# Antibody Fv design against a bacterial DUF5666 domain-containing protein

Target sequence: MQRLTLFAAGLVLSTGALAHHGWSEYQSDKPLDLSGTIEQAGYEQPHGFVRLKTADNKTWLVVLAPPSRMESRGLAREMLKPGQRATVHGYPHRSKSDELRAENITIEGKKTELR

Starting Fv, with heavy (H:) and light (L:) chains each numbered sequentially: VH: EVQLQQSGADLVKPGASVKLSCTASGFTSTDYFIHWVKQRPEQGLEWIGRIHFGRGTTKYDPKFQGKATITTDTSSNTAYLQLSSLTSEDTAVYYCASEEDEDLEALDYWGQGTSVTVSS VL: DIQMTQSPASLSASVGETVTITCRASGNLYGILAWYQQKQGKSPQLLVYSASNLADGVPSRFSGSGSGTQYSLKINSLQPEDFGSYYCQHAGVNSWTFGGGTKLEIK

All structures and binding outcomes here are computed predictions, and none comes from an experiment.

## Round 1: H:Y109H and L:D56V

With H:Y109H and L:D56V, the Fv scores about level with the start, which remains the working design. Position H:109 makes no lasting target contact with either side chain, and L:Val56 loses the faint contact L:Asp56 had with target Ser14. The pose shifts, but both sites appear peripheral.

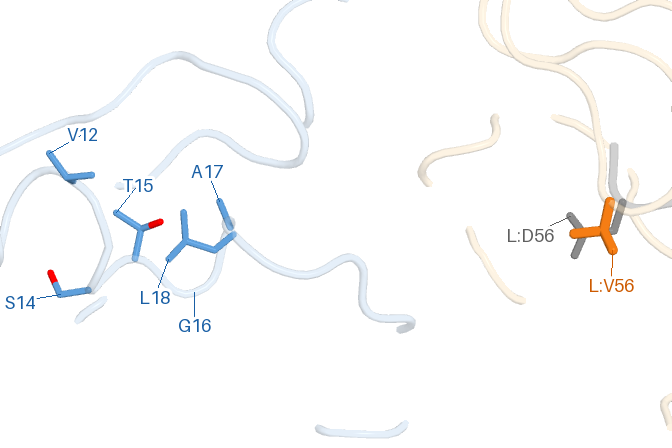
L:D56V near target Ser14 and Thr15, with the old side chain in gray, the new one in orange and target residues in blue. Each close-up shows one of several predicted models, with close polar atoms joined by dashes; some don't hold up in repeat predictions, and the text doesn't count them.

## Round 2: H:E102D

H:E102D scores below the working design. In CDR-H3, H:Glu102 packs against and hydrogen-bonds to target Trp23, forms a backbone hydrogen bond with Arg69 and makes a salt bridge with Arg115. The aspartate variant cannot be placed reliably. Since the charge is unchanged, glutamate's extra methylene is probably needed to reach these partners.

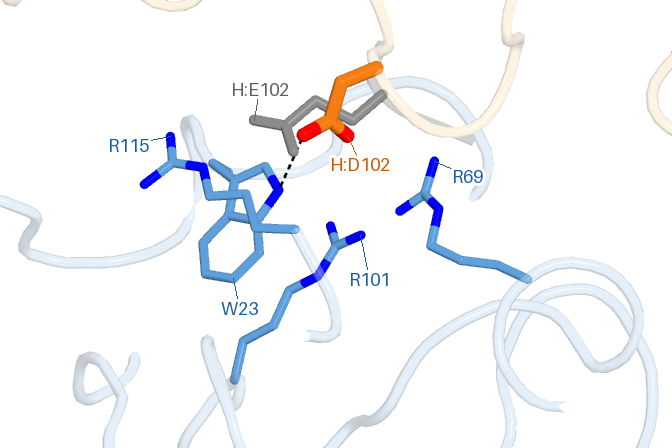
H:E102D with target Trp23, Arg69, Arg101 and Arg115.

## Round 3: H:E102Y and L:I32H

Combining H:E102Y with L:I32H scores far below the working design, and no dependable complex emerges. Tyrosine replaces the acid that paired with target Arg115, while histidine puts a polar ring where L:Ile32 rested against target Ser68. Either substitution could be responsible.

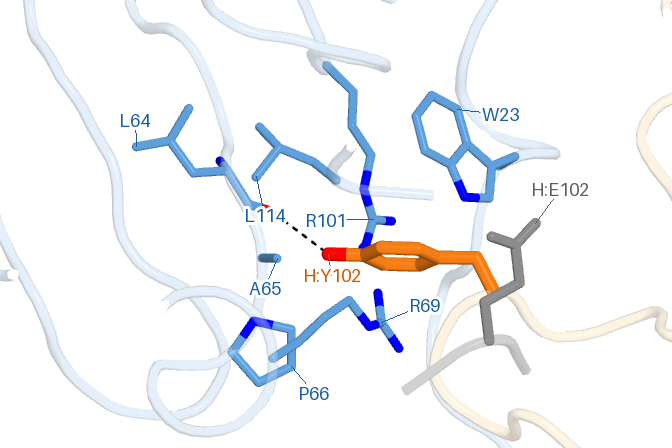
H:E102Y with target Trp23, Arg69, Arg101 and nearby residues.

## Round 4: H:D31P and H:F33N

The CDR-H1 pair H:D31P and H:F33N scores far below the working design, leaving the binding mode uncertain. H:Asp31 lay against target Trp23 and Ser28 and formed a salt bridge with Arg115, which H:Phe33 also contacted. Removing both the charge and the ring may leave that arginine poorly supported, and proline may also distort the loop.

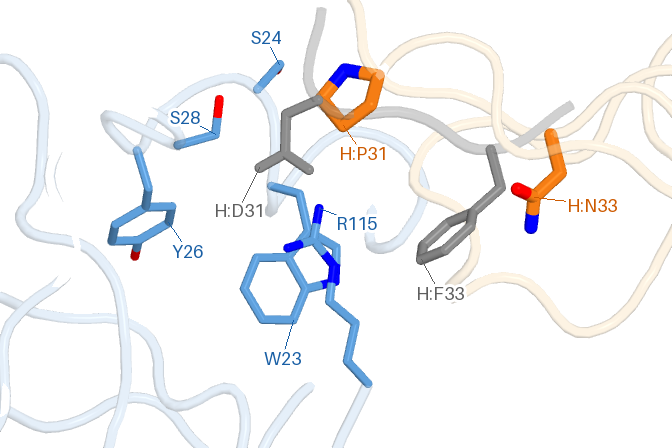
H:D31P and H:F33N with target Trp23, Ser24, Tyr26, Ser28 and Arg115.

## Round 5: H:G54L and H:E105D

Together, H:G54L and H:E105D score above the working design and are carried forward. H:Leu54 in CDR-H2 grazes target Ser28 and Asp29, where glycine had no stable contact. H:Asp105 in CDR-H3 keeps the salt bridge to target Arg69 but gives up glutamate's packing against it. The pose also moves, and these small contact changes do not reveal which substitution helps.

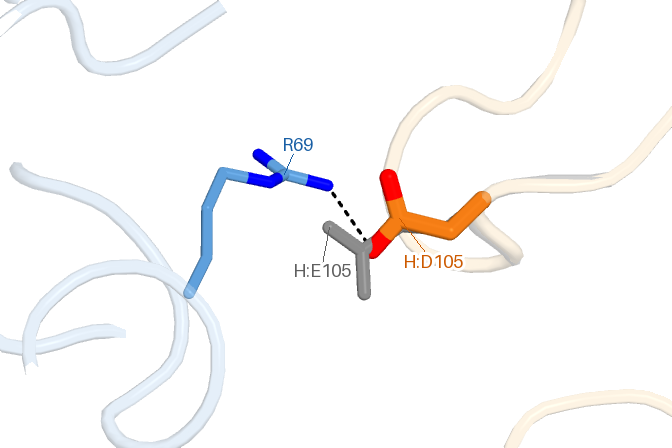
H:E105D beside target Arg69, with the old binder laid onto the new pose.

## Round 6: H:S29E and H:R55E

Adding H:S29E and H:R55E gives a variant that scores below the working design. H:Glu29 contacts target Ser24 as serine did. H:Glu55 still hydrogen-bonds to target Tyr91 but no longer packs against it, and its charge relationships reverse: it pairs with target Arg115 and sits near the like-charged Glu103, arginine's former salt-bridge partner.

In the shifted pose, H:His52 and H:Asp103 gain hydrogen bonds to target Arg115 and His20 respectively, while H:Asp31 loses its packing on target Ser28. One reading is that complementing Glu103 matters more than adding another acid near Arg115, although H:S29E may contribute.

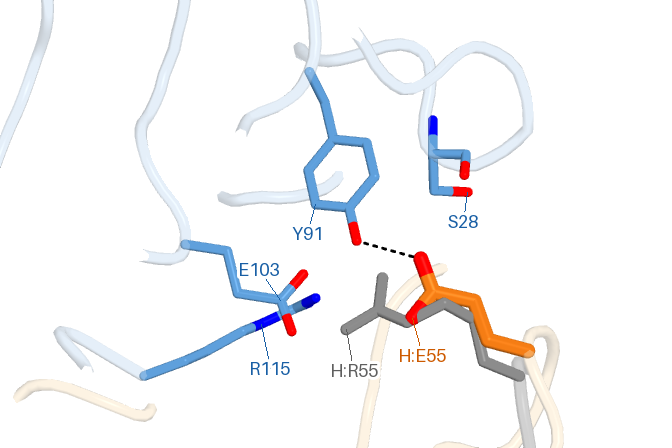
H:R55E with target Ser28, Tyr91, Glu103 and Arg115.

## Round 7: H:F27V and H:D105Q

The variant carrying H:F27V and H:D105Q scores above the working design and replaces it. Neither residue at H:27 holds a contact with the target. H:Gln105 trades the salt bridge for hydrogen bonds to target Ser68 and Arg69, and packs along Arg69. A longer, neutral amide may suit this helix by engaging both residues. However, the pose shifts, and an indirect effect of H:Val27 on CDR-H1 cannot be excluded.

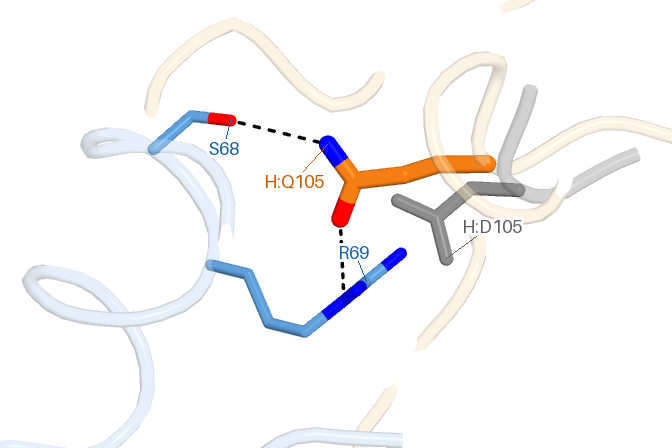
H:D105Q with target Ser68 and Arg69.

## Round 8: H:F33Y

H:F33Y scores about the same as the working design and is not kept. Both rings only brush target Arg115, so the added hydroxyl seems to offer little. Elsewhere, H:Arg55 gains a hydrogen bond to the backbone of target Ser28, with no evident benefit.

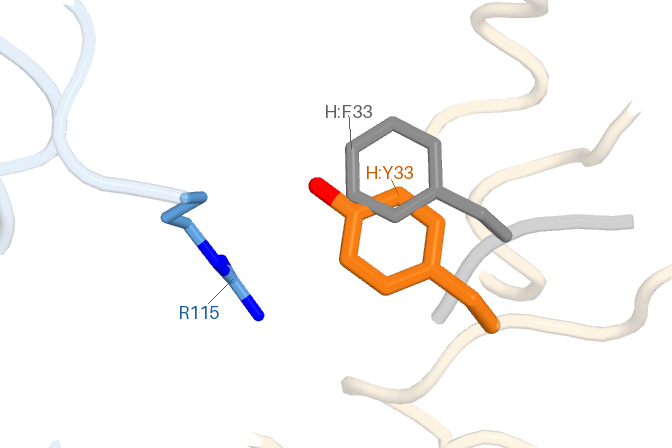
H:F33Y beside target Arg115.

## Round 9: H:D31E

Lengthening the acid with H:D31E scores below the working design. H:Glu31 retains the target Trp23 contact and the Arg115 salt bridge, swaps packing on Ser28 for a hydrogen bond, and now lies against Ser24. Meanwhile, H:Ser29 loses its own contact with Ser24. The longer side chain may displace its neighbor, suggesting that aspartate fits this space better.

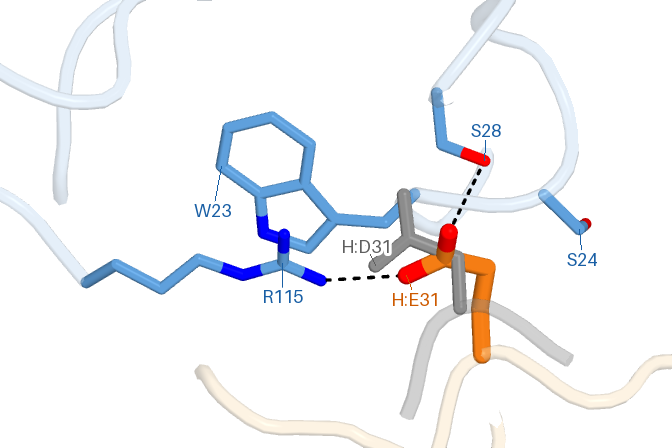
H:D31E with target Trp23, Ser24, Ser28 and Arg115.

## Round 10: L:V93A

L:V93A scores above the working design and is adopted. In CDR-L3, alanine packs against target Arg73 as valine did, and H:Arg55 picks up a hydrogen bond to the target Ser28 backbone. That bond also appeared in round 8 without a gain, so it is a weak explanation. The smaller side chain may let the loop settle more comfortably against the helix, though the contacts do not establish this.

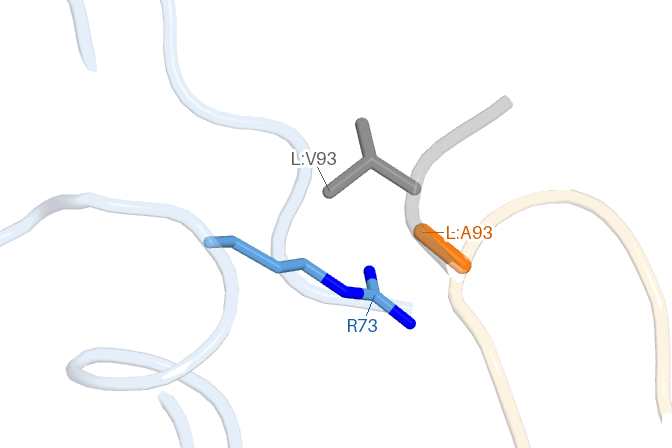
L:V93A beside target Arg73.

## Round 11: H:D103N and L:Y30K

With H:D103N and L:Y30K, the Fv scores far below the working design and has no trustworthy placement. H:Asp103 packed against and hydrogen-bonded to target His47, and formed a salt bridge with Arg101 that neutral asparagine cannot make. Lysine removes the CDR-L1 ring that covered target Glu71 and Ser72. Both losses are plausible causes.

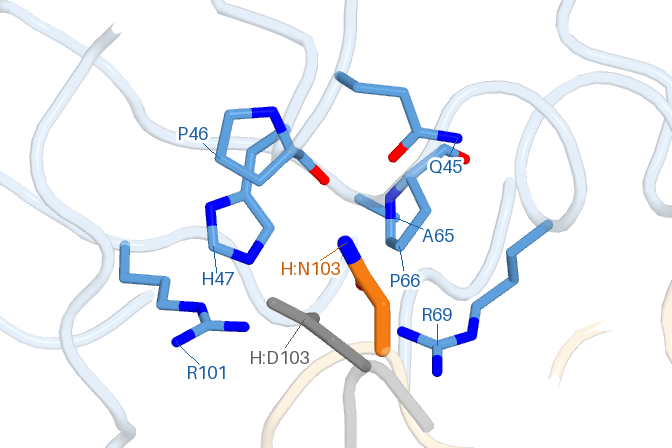
H:D103N near target His47 and Arg101, with the variant laid onto the earlier design's pose.

## Round 12: H:H52Y and L:Y30F

The aromatic substitutions H:H52Y and L:Y30F score below the working design. H:Tyr52 packs against target Arg115, which histidine only skimmed, and L:Phe30 preserves the contacts with target Glu71 and Ser72. H:Ser29 loses its contact with target Ser24. The cost could come from the larger ring at H:52 or the missing hydroxyl at L:30, but the contacts do not settle it.

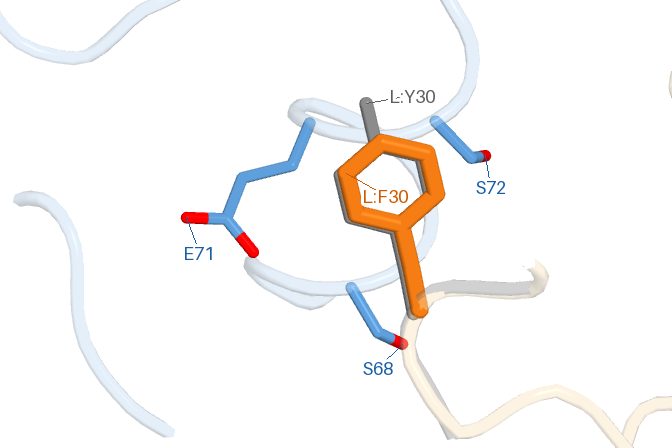
L:Y30F with target Ser68, Glu71 and Ser72, with the old binder laid onto the new pose.

## Round 13: H:R55N and L:I32R

Pairing H:R55N with L:I32R scores far below the working design, and the complex is not confidently modelled. Asparagine lacks the length and charge with which H:Arg55 reached target Ser28, Tyr91 and Glu103. L:Arg32 brings a long, positive side chain to the target Ser68 contact, on an already arginine-rich helix. Their effects cannot be separated.

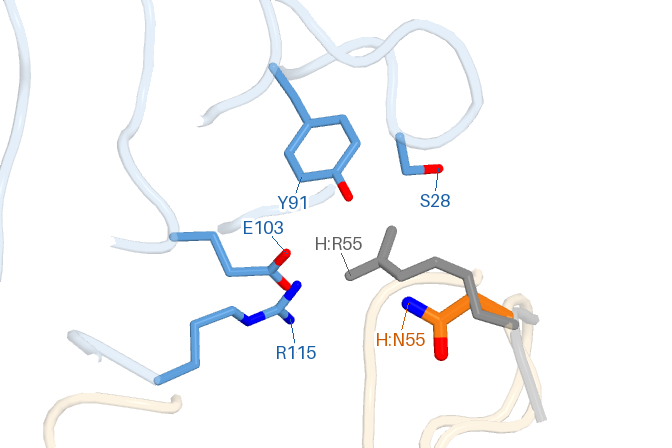
H:R55N near target Ser28, Tyr91, Glu103 and Arg115, with the variant laid onto the earlier design's pose.

## Round 14: H:H52F and H:D103A

H:H52F with H:D103A scores far below the working design. H:Phe52 makes fuller contact with target Arg115, but H:Ala103 loses the interactions with target His47 and Arg101 and only grazes Pro66. H:Glu102 now pairs with target Arg69 and Arg101, and both it and H:Asp31 lose their salt bridges to Arg115. Removing one acid plausibly reorganizes the whole charge network, although the new ring could also disturb it.

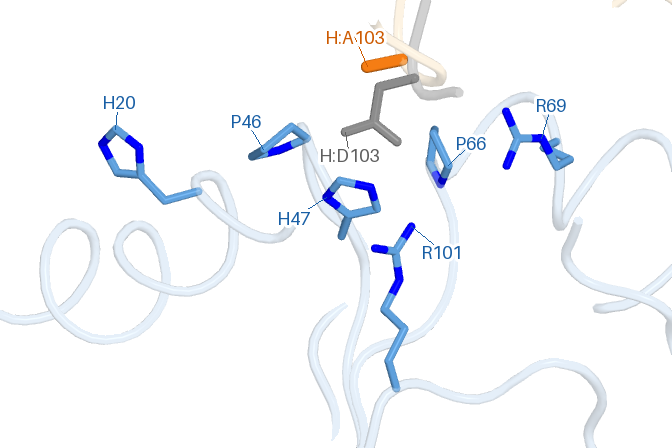
H:D103A with target His47, Pro66, Arg69, Arg101 and nearby residues.

## Round 15: H:R55K and L:Y30L

Introducing H:R55K and L:Y30L scores below the working design. H:Lys55 keeps the hydrogen bond to target Tyr91 and the Glu103 salt bridge, and remains near Arg115, but loses the Tyr91 packing and the Ser28 backbone bond. L:Leu30 still contacts target Glu71 and Ser72. Arginine's flat guanidinium may offer more than charge, though losing the tyrosine ring could matter too.

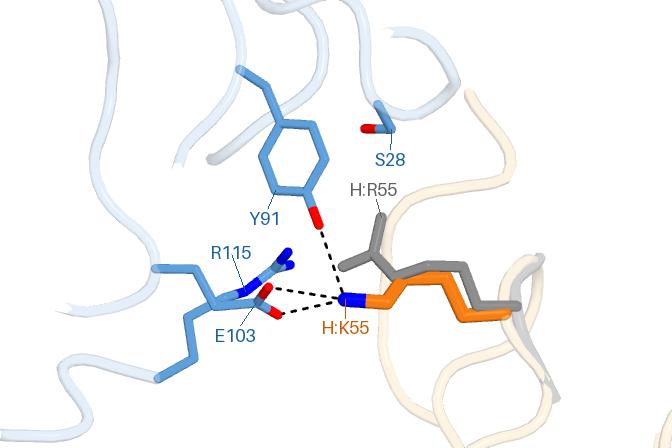
H:R55K with target Ser28, Tyr91, Glu103 and Arg115.

## Final design

The best design comes from round 10 and carries H:F27V, H:G54L, H:E105Q and L:V93A. It scores far above the start, with a confidently predicted interface.

Final sequence: VH: EVQLQQSGADLVKPGASVKLSCTASGVTSTDYFIHWVKQRPEQGLEWIGRIHFLRGTTKYDPKFQGKATITTDTSSNTAYLQLSSLTSEDTAVYYCASEEDEDLQALDYWGQGTSVTVSS VL: DIQMTQSPASLSASVGETVTITCRASGNLYGILAWYQQKQGKSPQLLVYSASNLADGVPSRFSGSGSGTQYSLKINSLQPEDFGSYYCQHAGANSWTFGGGTKLEIK

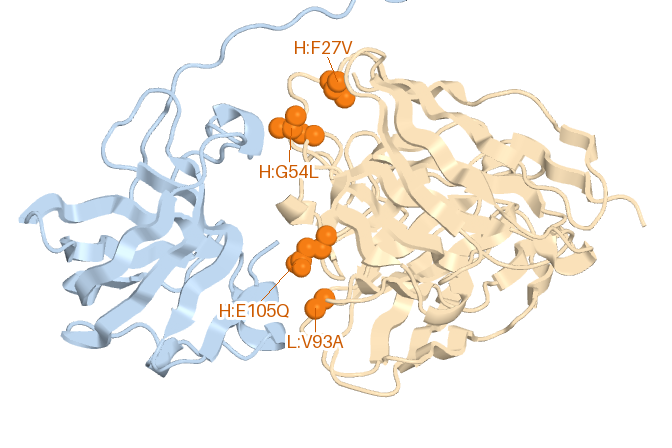
The final complex, with the target in pale blue, the binder in pale orange and side chains that differ from the start as orange spheres.

## What this target wants from a binder

The predictions favor acids of the right length facing the target's arginines. H:Asp31 and H:Glu102 both engage target Trp23 and Arg115, and swapping either for the other acid scores lower. H:Asp103 links target His47 and Arg101. Opposite target Tyr91 and Glu103, the favored residue is H:Arg55, despite the nearby Arg115.

Along the target helix from Ser68 to Arg73, the predictions favor uncharged side chains: an amide at H:105, isoleucine at L:32, tyrosine at L:30 and a small alanine at L:93. Either phenylalanine or tyrosine serves at H:33.

The predictions argue against removing the CDR-H3 acids at H:102 and H:103, replacing H:Arg55 or L:Tyr30, putting polar or basic residues at L:32, and enlarging H:His52. These cautions come mostly from paired substitutions, so they are less certain than the single-substitution results at H:31, H:102 and L:93.